Student: The target is a NIPSNAP domain-containing protein from an Acidobacteriota bacterium: MGKGMAAIAFFLPLVTQLAAQSQPPAILQIYREALKPGVEAEYDRIESDTARKCAELRCPHAYLGVESLTGPKEIWWFNAYDSVDERKRVADAWAKNRLAFSVLGRNSKRKARLTDKGVNVFADYRQDLSAGPPWLMGHGRYLVISVTRSTQPMNGTVFESDDGTRFFIVAVQTREEATSAAAARTESRVFAVRPLWSYPAEEWIGADPEFWLSGHPSNR

The starting design is a 65-residue minibinder: MPEVHQIRDIISSVRARGGEGSPISKEELDAIEEYFENFDFDDLSEEELDELVSIYAAALKKYYG

In silico complex, binder last:
């Protein structure tokens, strides 16, 4: 138990560094809301304003918004954490950025009339159930997501909630790739990443600057 | 505590500390943020909130570049 700590410590830091740079988030918060008919323009204005104000006010945590291209019109929101401790530090950071927190709260209230009741889930990364290239938070222009309780293997990065619901996520760069991937999967849906509704981390921008910056010429 | 300032006074103080043409110091930014820690933003109109956002964003840009 403690006998190999020196040797383990040497190998553990090296393995942790390499894995942390290429791993999905340990904890994924998934908030899903259905958009009422006819409110798309107002929803777009509110979410674009929120993202812009986060960039201006330096909001303490990045977030990703995606819009369904298949099935019912839904917007899914992702927040990612590497640990429970990081989640707590992020909460503390929001408490200290009261102006940004208040702006987001007001926009959330304005948005409430445009959507049906949302569903909030925290899910843990299941590397043991994942197959294929890992999804890294904020990477890819389109997501193909399957939601199931099935234990059958499926290609994708898997996040599992407390009630056993599994989210299988595959990221691709084109609508055509997304359509092809969705056709090969049961109960899958295609989503477009909405960069104008998202507040990206620096690493996401660095991975695909044409996507994140070309529509947002001062989105810092 | 911020008993000495109304919202208009806070806006004026932020503008004064943001000084034209000068970088903002760490101490100046901290003082602005200290006002925000104890302020109730729910009482602001939309126009007042947007003005405060603009002022604070400008201060952040001066400090961080």
């Amino acid at each position: 138990m403690g006998k190999g700590m020196a040797a383990i410590a040497f190998f553990l830091p090296l393995v942790t560094q390499l894995a942390a740079q290429s791993q999905p988030p340990a904890i994924l918060q998934i908030y899903r809301e259905a958009l009422k008919p006819g409110v798309e323009a107002e929803y777009d204005r509110i979410e674009s304003d929120t993202a812009r104000k986060c960039a201006e006010l330096r909001c303490p945590h990045a977030y990703l918004g995606v819009e369904s291209l298949t099935g019912p019109k839904e917007i899914w929101w992702f927040n990612a954490y590497d640990s429970v401790d990081e989640r707590k530090r992020v909460a503390d950071a929001w408490a200290k950025n009261r102006l940004a927190f208040s702006v987001l709260g007001r926009n959330s209230k304005r948005k409430a009339r445009l959507t049906d009741k949302g569903v909030n889930v925290f899910a843990d990364y299941r590397q043991d159930l994942s197959a294929g290239p890992p999804w890294l938070m904020g990477h890819g222009r389109y997501l193909v997501i399957s939601v199931t309780r099935s234990t059958q293997p499926m290609n994708g990065t898997v996040f599992e909630s407390d009630d056993g619901t599994r989210f299988f996520i595959v990221a691709v760069q084109t609508r055509e790739e997304a359509t092809s991937a969705a056709a090969a999967r049961t109960e899958s849906r295609v989503f477009a990443v909405r960069p104008l509704w998202s507040y990206p981390a620096e690493e996401w921008i660095g991975a695909d600057p044409e996507f994140w910056l070309s529509g947002h010429p001062s989105n810092r | 505590m911020p008993e000495v300032h109304q919202i208009r006074d806070i806006i004026s103080s932020v503008r004064a500390r943001g000084g034209e043409g000068s970088p903002i110091s760490k101490e100046e930014l901290d003082a602005i943020e200290e006002y925000f820690e104890n302020f109730d933003f729910d009482d602001l109109s939309e126009e007042e909130l947007d003005e405060l956002v603009s002022i604070y964003a400008a201060a952040l840009k001066k400090y961080y570049g």

How does it sit on the target?

Tutor: Every structure and binding verdict here comes from computation, not experiment. The binder leans on its third helix, where L49, L52, V53, Y56 and L60 cover a hydrophobic patch made of the target's L57, L99 and V103. At the edges, binder E46 forms salt bridges with target R106 and R110, and binder D50 with target K53. The binder's second helix and the following loop add packing from F36 and F41, plus backbone hydrogen bonds to target R98 and R106. This design is our first reference, and any mutant that beats the reference replaces it.

Student: Any binding penalty from the binder mutations F41->K and E46->D?

Tutor: Yes, a predicted penalty. In the reference, F41 rests against target R98, L99 and S102, while E46 pairs with target arginines. The mutant can't be placed reliably, so its contacts are unknown, though lysine may be a poor substitute for a ring lying against leucine.

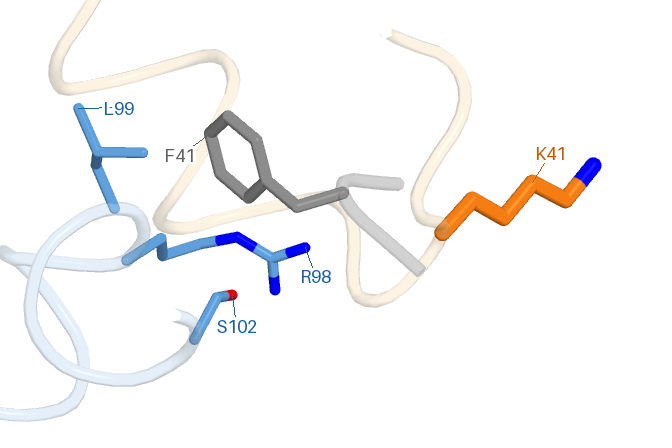
F41->K laid onto the reference pose near target R98, L99 and S102, with the old side chain gray, the new one orange and target residues blue. Each close-up shows one of several predicted models, with close polar atoms joined by dashes; the text counts only contacts that most of the models share.

Student: Could you tell me whether E37->L with A57->G improves affinity?

Tutor: No, predicted affinity is about steady, so the reference stays. On helix 2, position 37 trades a backbone hydrogen bond to target R98 for packing against target K96. On helix 3, losing alanine's methyl leaves position 57 only grazing target E56 and L57. Binder S45 gains a backbone hydrogen bond to target R106, so gains and losses may cancel.

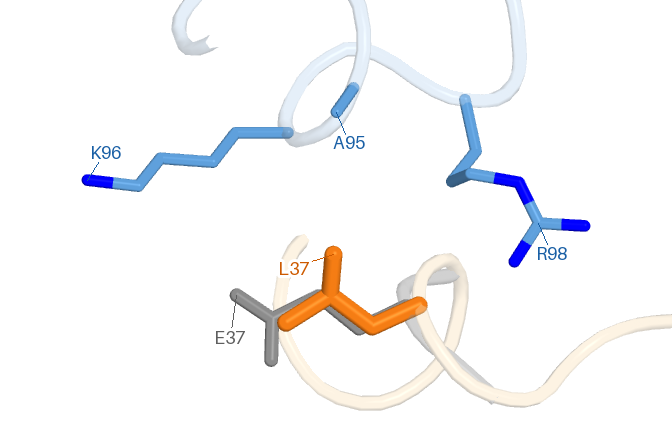
E37->L beside target A95, K96 and R98.

Student: Suppose someone swapped in F41->Y and E46->D. Would that be an upgrade for binding?

Tutor: Yes, a predicted upgrade, and both mutations carry forward. Y41 keeps the packing against target R98, L99 and S102, though its backbone hydrogen bond to target R106 is absent here. The shorter D46 makes a salt bridge and a backbone hydrogen bond with R106 but lets go of target R110. Binder E37 also settles against target K96. Since the lysine mutant also has D46, tyrosine is clearly preferred to lysine at 41, probably for its ring.

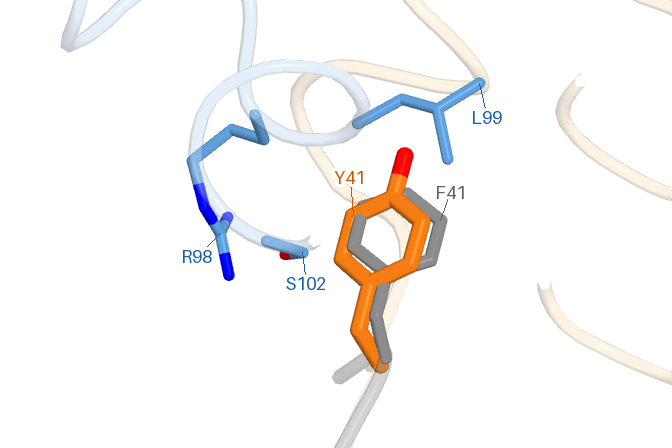
F41->Y beside target R98, L99 and S102.

Student: Any binding penalty from E37->N?

Tutor: None; it's a computed bonus, and the new reference. N37 keeps the packing against target K96 and the backbone hydrogen bond to target R98, while adding hydrogen bonds to the backbones of both. Asparagine's amide can donate as well as accept hydrogen bonds, which plausibly suits exposed backbone better than glutamate does.

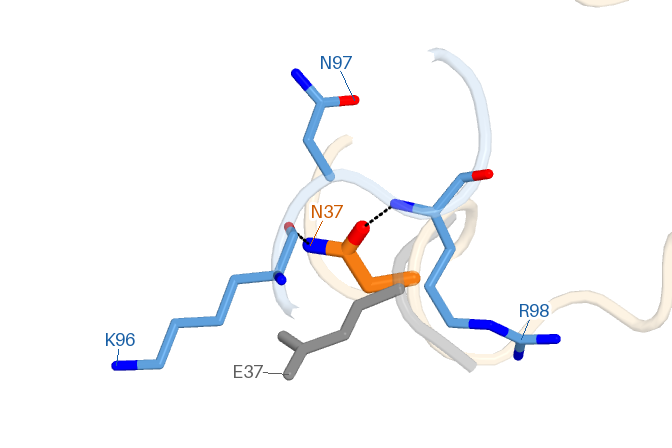
E37->N beside target K96, N97 and R98.

Student: Do F36->V, N37->W and S45->Y together improve affinity?

Tutor: No, predicted affinity drops sharply, and no trustworthy pose emerges. In the reference, F36 lies against target L99, N37 bonds to the target backbone, and S45 just brushes target R106. A smaller side chain at 36, the lost amide or the added bulk could each be responsible.

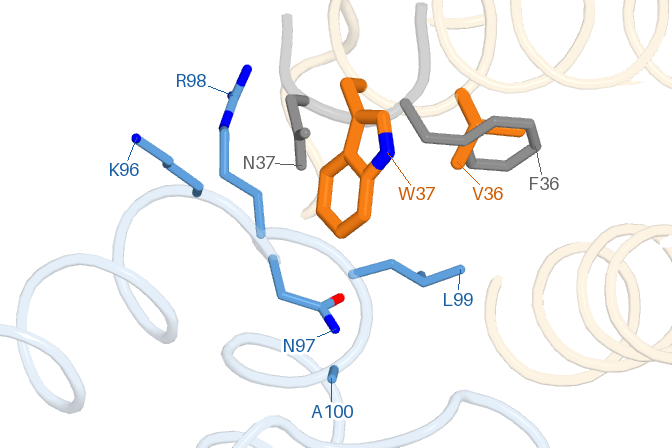
N37->W and F36->V near target K96, R98 and L99.

Student: Suppose we swap in N37->Y and F39->E. Is that an upgrade?

Tutor: No, a large predicted downgrade, with no dependable pose. Tyrosine removes the amide that bonds to target K96 and R98. Glutamate puts a charge at a loop position whose backbone bonds to R98, and might unsettle that loop. The two effects can't be separated.

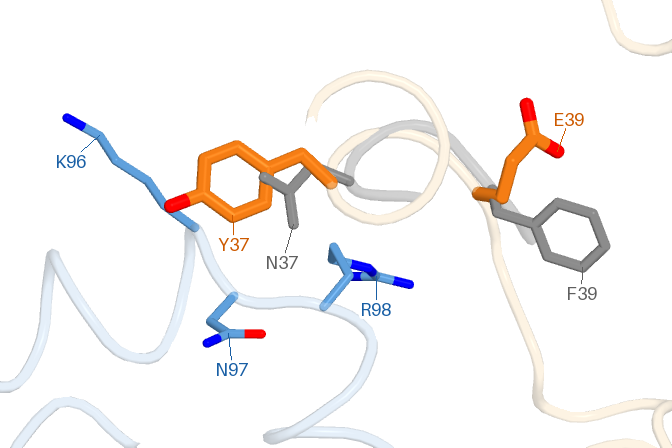
N37->Y and F39->E near target K96, N97 and R98.

Student: Is there a binding cost to Y41->T with L52->V?

Tutor: Yes, a heavy one in the prediction. T41 hydrogen-bonds to target S102 but gives up the ring's packing against target R98 and L99, and binder N37 loses its backbone bond to R98. V52 actually has more contact with L99 than L52 does. That makes the missing ring the likelier cause, though it isn't isolated.

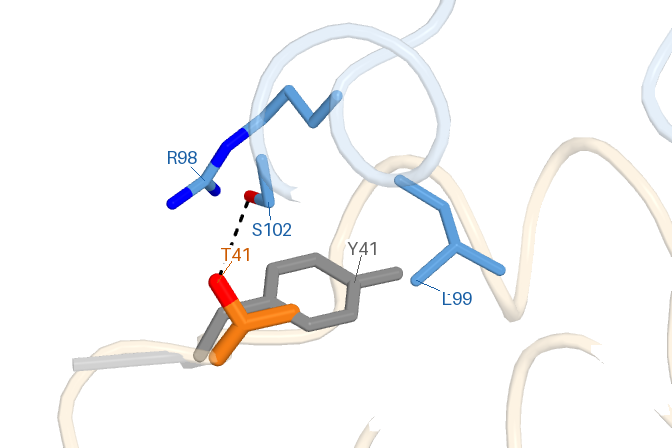
Y41->T beside target R98, L99 and S102.

Student: I'd like to know whether N37->E, S45->T and D46->E improve affinity.

Tutor: No, modelled affinity drops. E37 retains only the backbone hydrogen bond to target R98, and T45 loses serine's faint touch on target R106. D46 bridges both R106 and R110 of the target in the current reference, whereas E46 holds only R110. The loss fits the earlier preference for asparagine at 37, but all three may contribute.

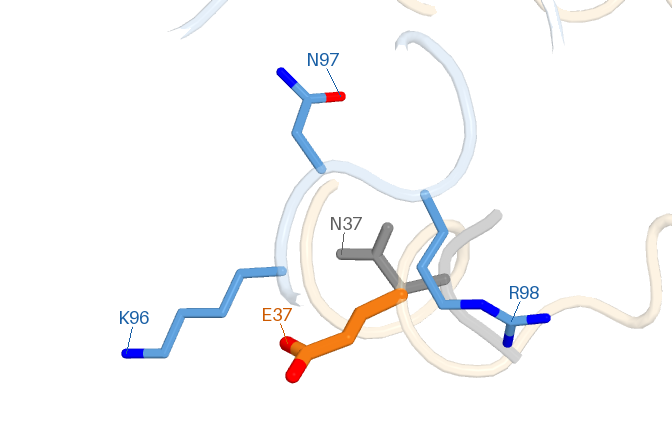
N37->E beside target K96, N97 and R98.

Student: Would swapping in L44->D, V53->L and Y64->Q be an upgrade?

Tutor: No, a steep computed downgrade, and the mutant's placement is uncertain. In the reference, binder L44 bonds through its backbone to target R106, binder V53 nestles among target K53, L57 and L99, and binder Y64 lies against target R58. Leucine might crowd valine's niche, but both ends of the interface change too.

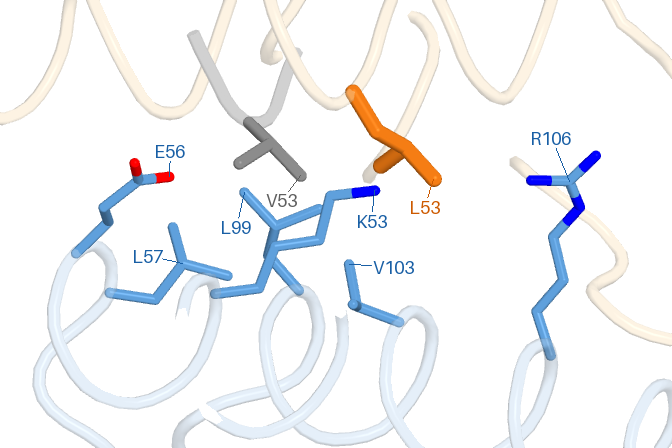
V53->L among target K53, L57, L99 and V103.

Student: Any penalty from D46->E, L52->W and L60->H?

Tutor: Yes, a severe predicted penalty, with no reliable pose to inspect. The mutations lengthen the acid that pairs with target R106 and R110, put a bulky ring where L52 skims target L99, and make the residue against target L57 and R58 more polar. Any of these could hurt.

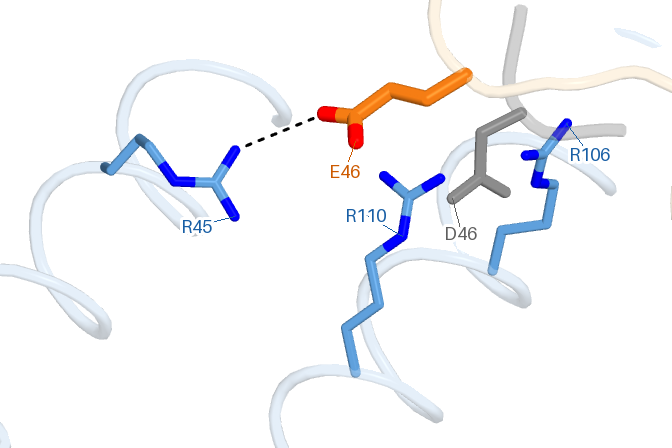
D46->E near target R45, R106 and R110.

Student: Can you tell me whether Y64->K improves affinity?

Tutor: No, affinity is predicted to drop. Near the end of helix 3, Y64 rests against target R58, while K64 finds no lasting contact. A new backbone hydrogen bond from binder L60 to R58 doesn't make up for it. An aromatic ring can lie along arginine, whereas lysine's like charge is probably unwelcome.

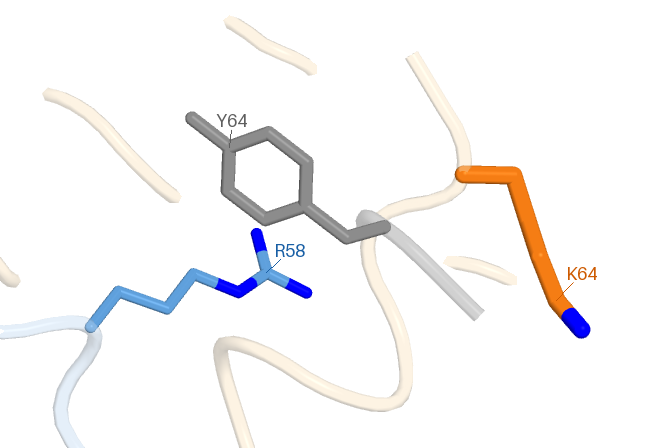
Y64->K beside target R58.

Student: Suppose L44->D goes in alone. Would that be an upgrade?

Tutor: No, a large modelled downgrade. Position 44 loses its backbone hydrogen bond to target R106, binder D46 its salt bridge to R106, and binder N37 and F39 their backbone bonds to target R98. Binder D43 picks up a salt bridge with target K109, which doesn't compensate. Such widespread changes suggest that leucine holds the loop in shape.

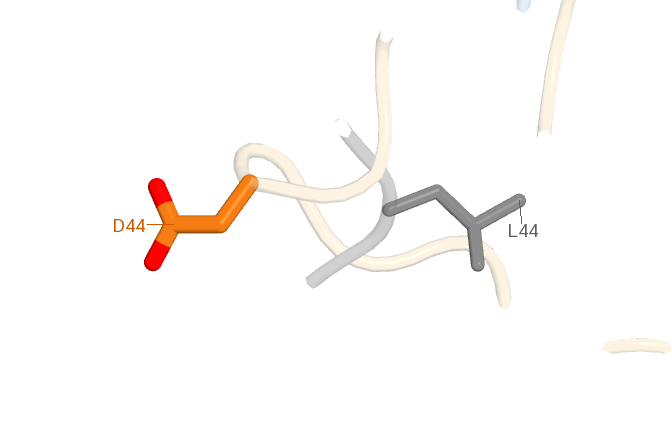
L44->D with the old binder laid onto the new pose and no target residue close enough to draw.

Student: Any binding penalty from D46->E, D50->T and A57->E?

Tutor: Yes, a large one is predicted, and the pose is too uncertain to read. Threonine can't keep D50's salt bridge to target K53, and E57 would put an acid where alanine touches target E56. Both seem unfavorable, and the longer acid facing target R106 and R110 may also matter.

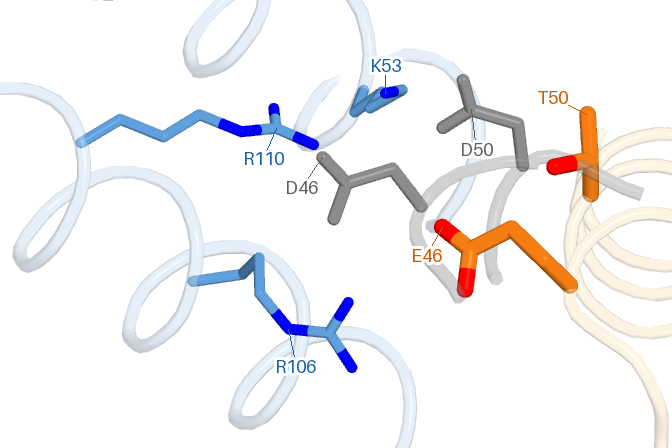
D46->E and D50->T laid onto the reference pose near target K53, R106 and R110.

Student: Do H5->K, D9->N and L49->H improve affinity?

Tutor: Yes, predicted affinity improves, and all three join the reference. H49 keeps leucine's packing against target V103 and R106, reaches target L99, and hydrogen-bonds to target S102. A ring with polar nitrogens seems to suit this partly polar spot. Positions 5 and 9, on helix 1, make no stable target contact before or after, so H49 is the likeliest contributor, though it isn't tested alone.

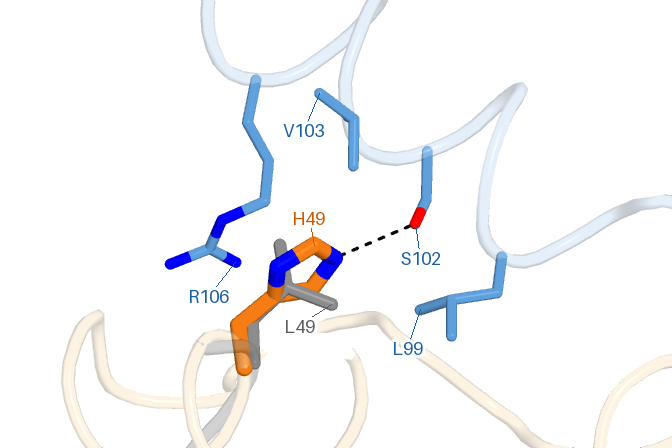
L49->H beside target L99, S102, V103 and R106.

Student: Suppose someone swapped in E33->T, F39->I and D50->E. An upgrade?

Tutor: Yes, a computed upgrade, and the new reference. T33 makes a light new contact with target K96, and I39 forms a backbone hydrogen bond to target R98, which F39 only grazes in the preceding reference. E50 keeps the salt bridge to target K53 but approaches the like charge of target D49. These contacts don't single out a cause.

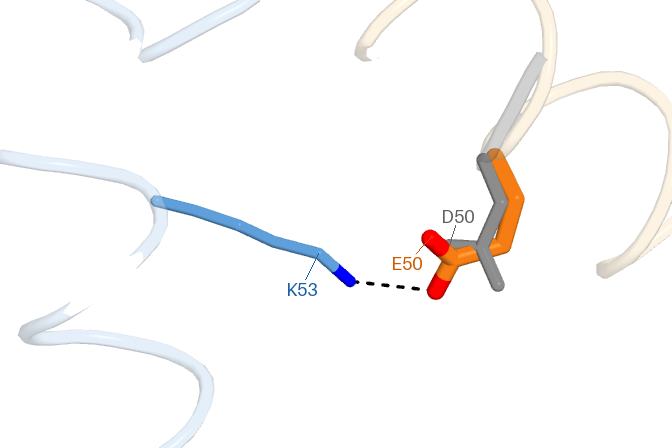
D50->E beside target K53.

Student: Which design comes out best overall?

Tutor: That last one, which is predicted to bind far better than the start and has a confidently modelled interface. It carries H5->K, D9->N, E33->T, E37->N, F39->I, F41->Y, E46->D, L49->H and D50->E.

Its sequence is: MPEVKQIRNIISSVRARGGEGSPISKEELDAITEYFNNIDYDDLSDEEHEELVSIYAAALKKYYG

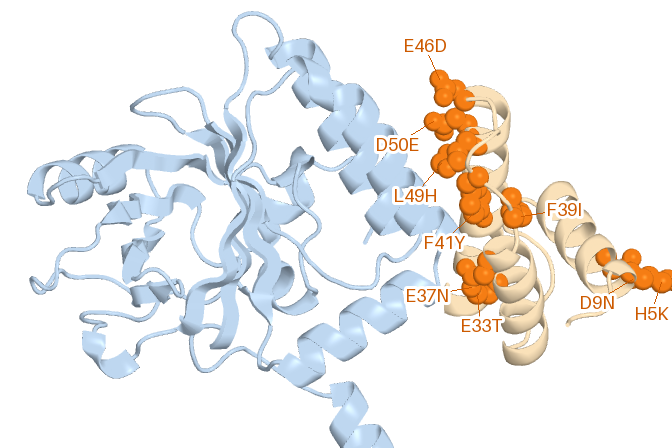
The final complex, with the target pale blue, the binder pale orange and side chains that differ from the start as orange spheres.

Student: So what does this target want from a binder?

Tutor: The predictions favor hydrophobic cover over target L57 and L99, supplied by binder F36, V53, Y56 and L60. They favor an aromatic ring at 41, asparagine at 37 to bond with the target backbone, leucine at 44 in the loop, and tyrosine over lysine at 64 beside target R58.

The best design also pairs acids at 46 and 50 with target R106, R110 and K53, and sets histidine at 49 beside target S102, though those choices are only tested alongside other mutations.

The predictions argue most directly against aspartate at 44, lysine at 41 or 64, and glutamate in place of N37. More tentatively, from combined mutations, they discourage a small side chain at 41, large rings at 37 or 52, losing the acid at 50, and placing an acid at 57 opposite target E56.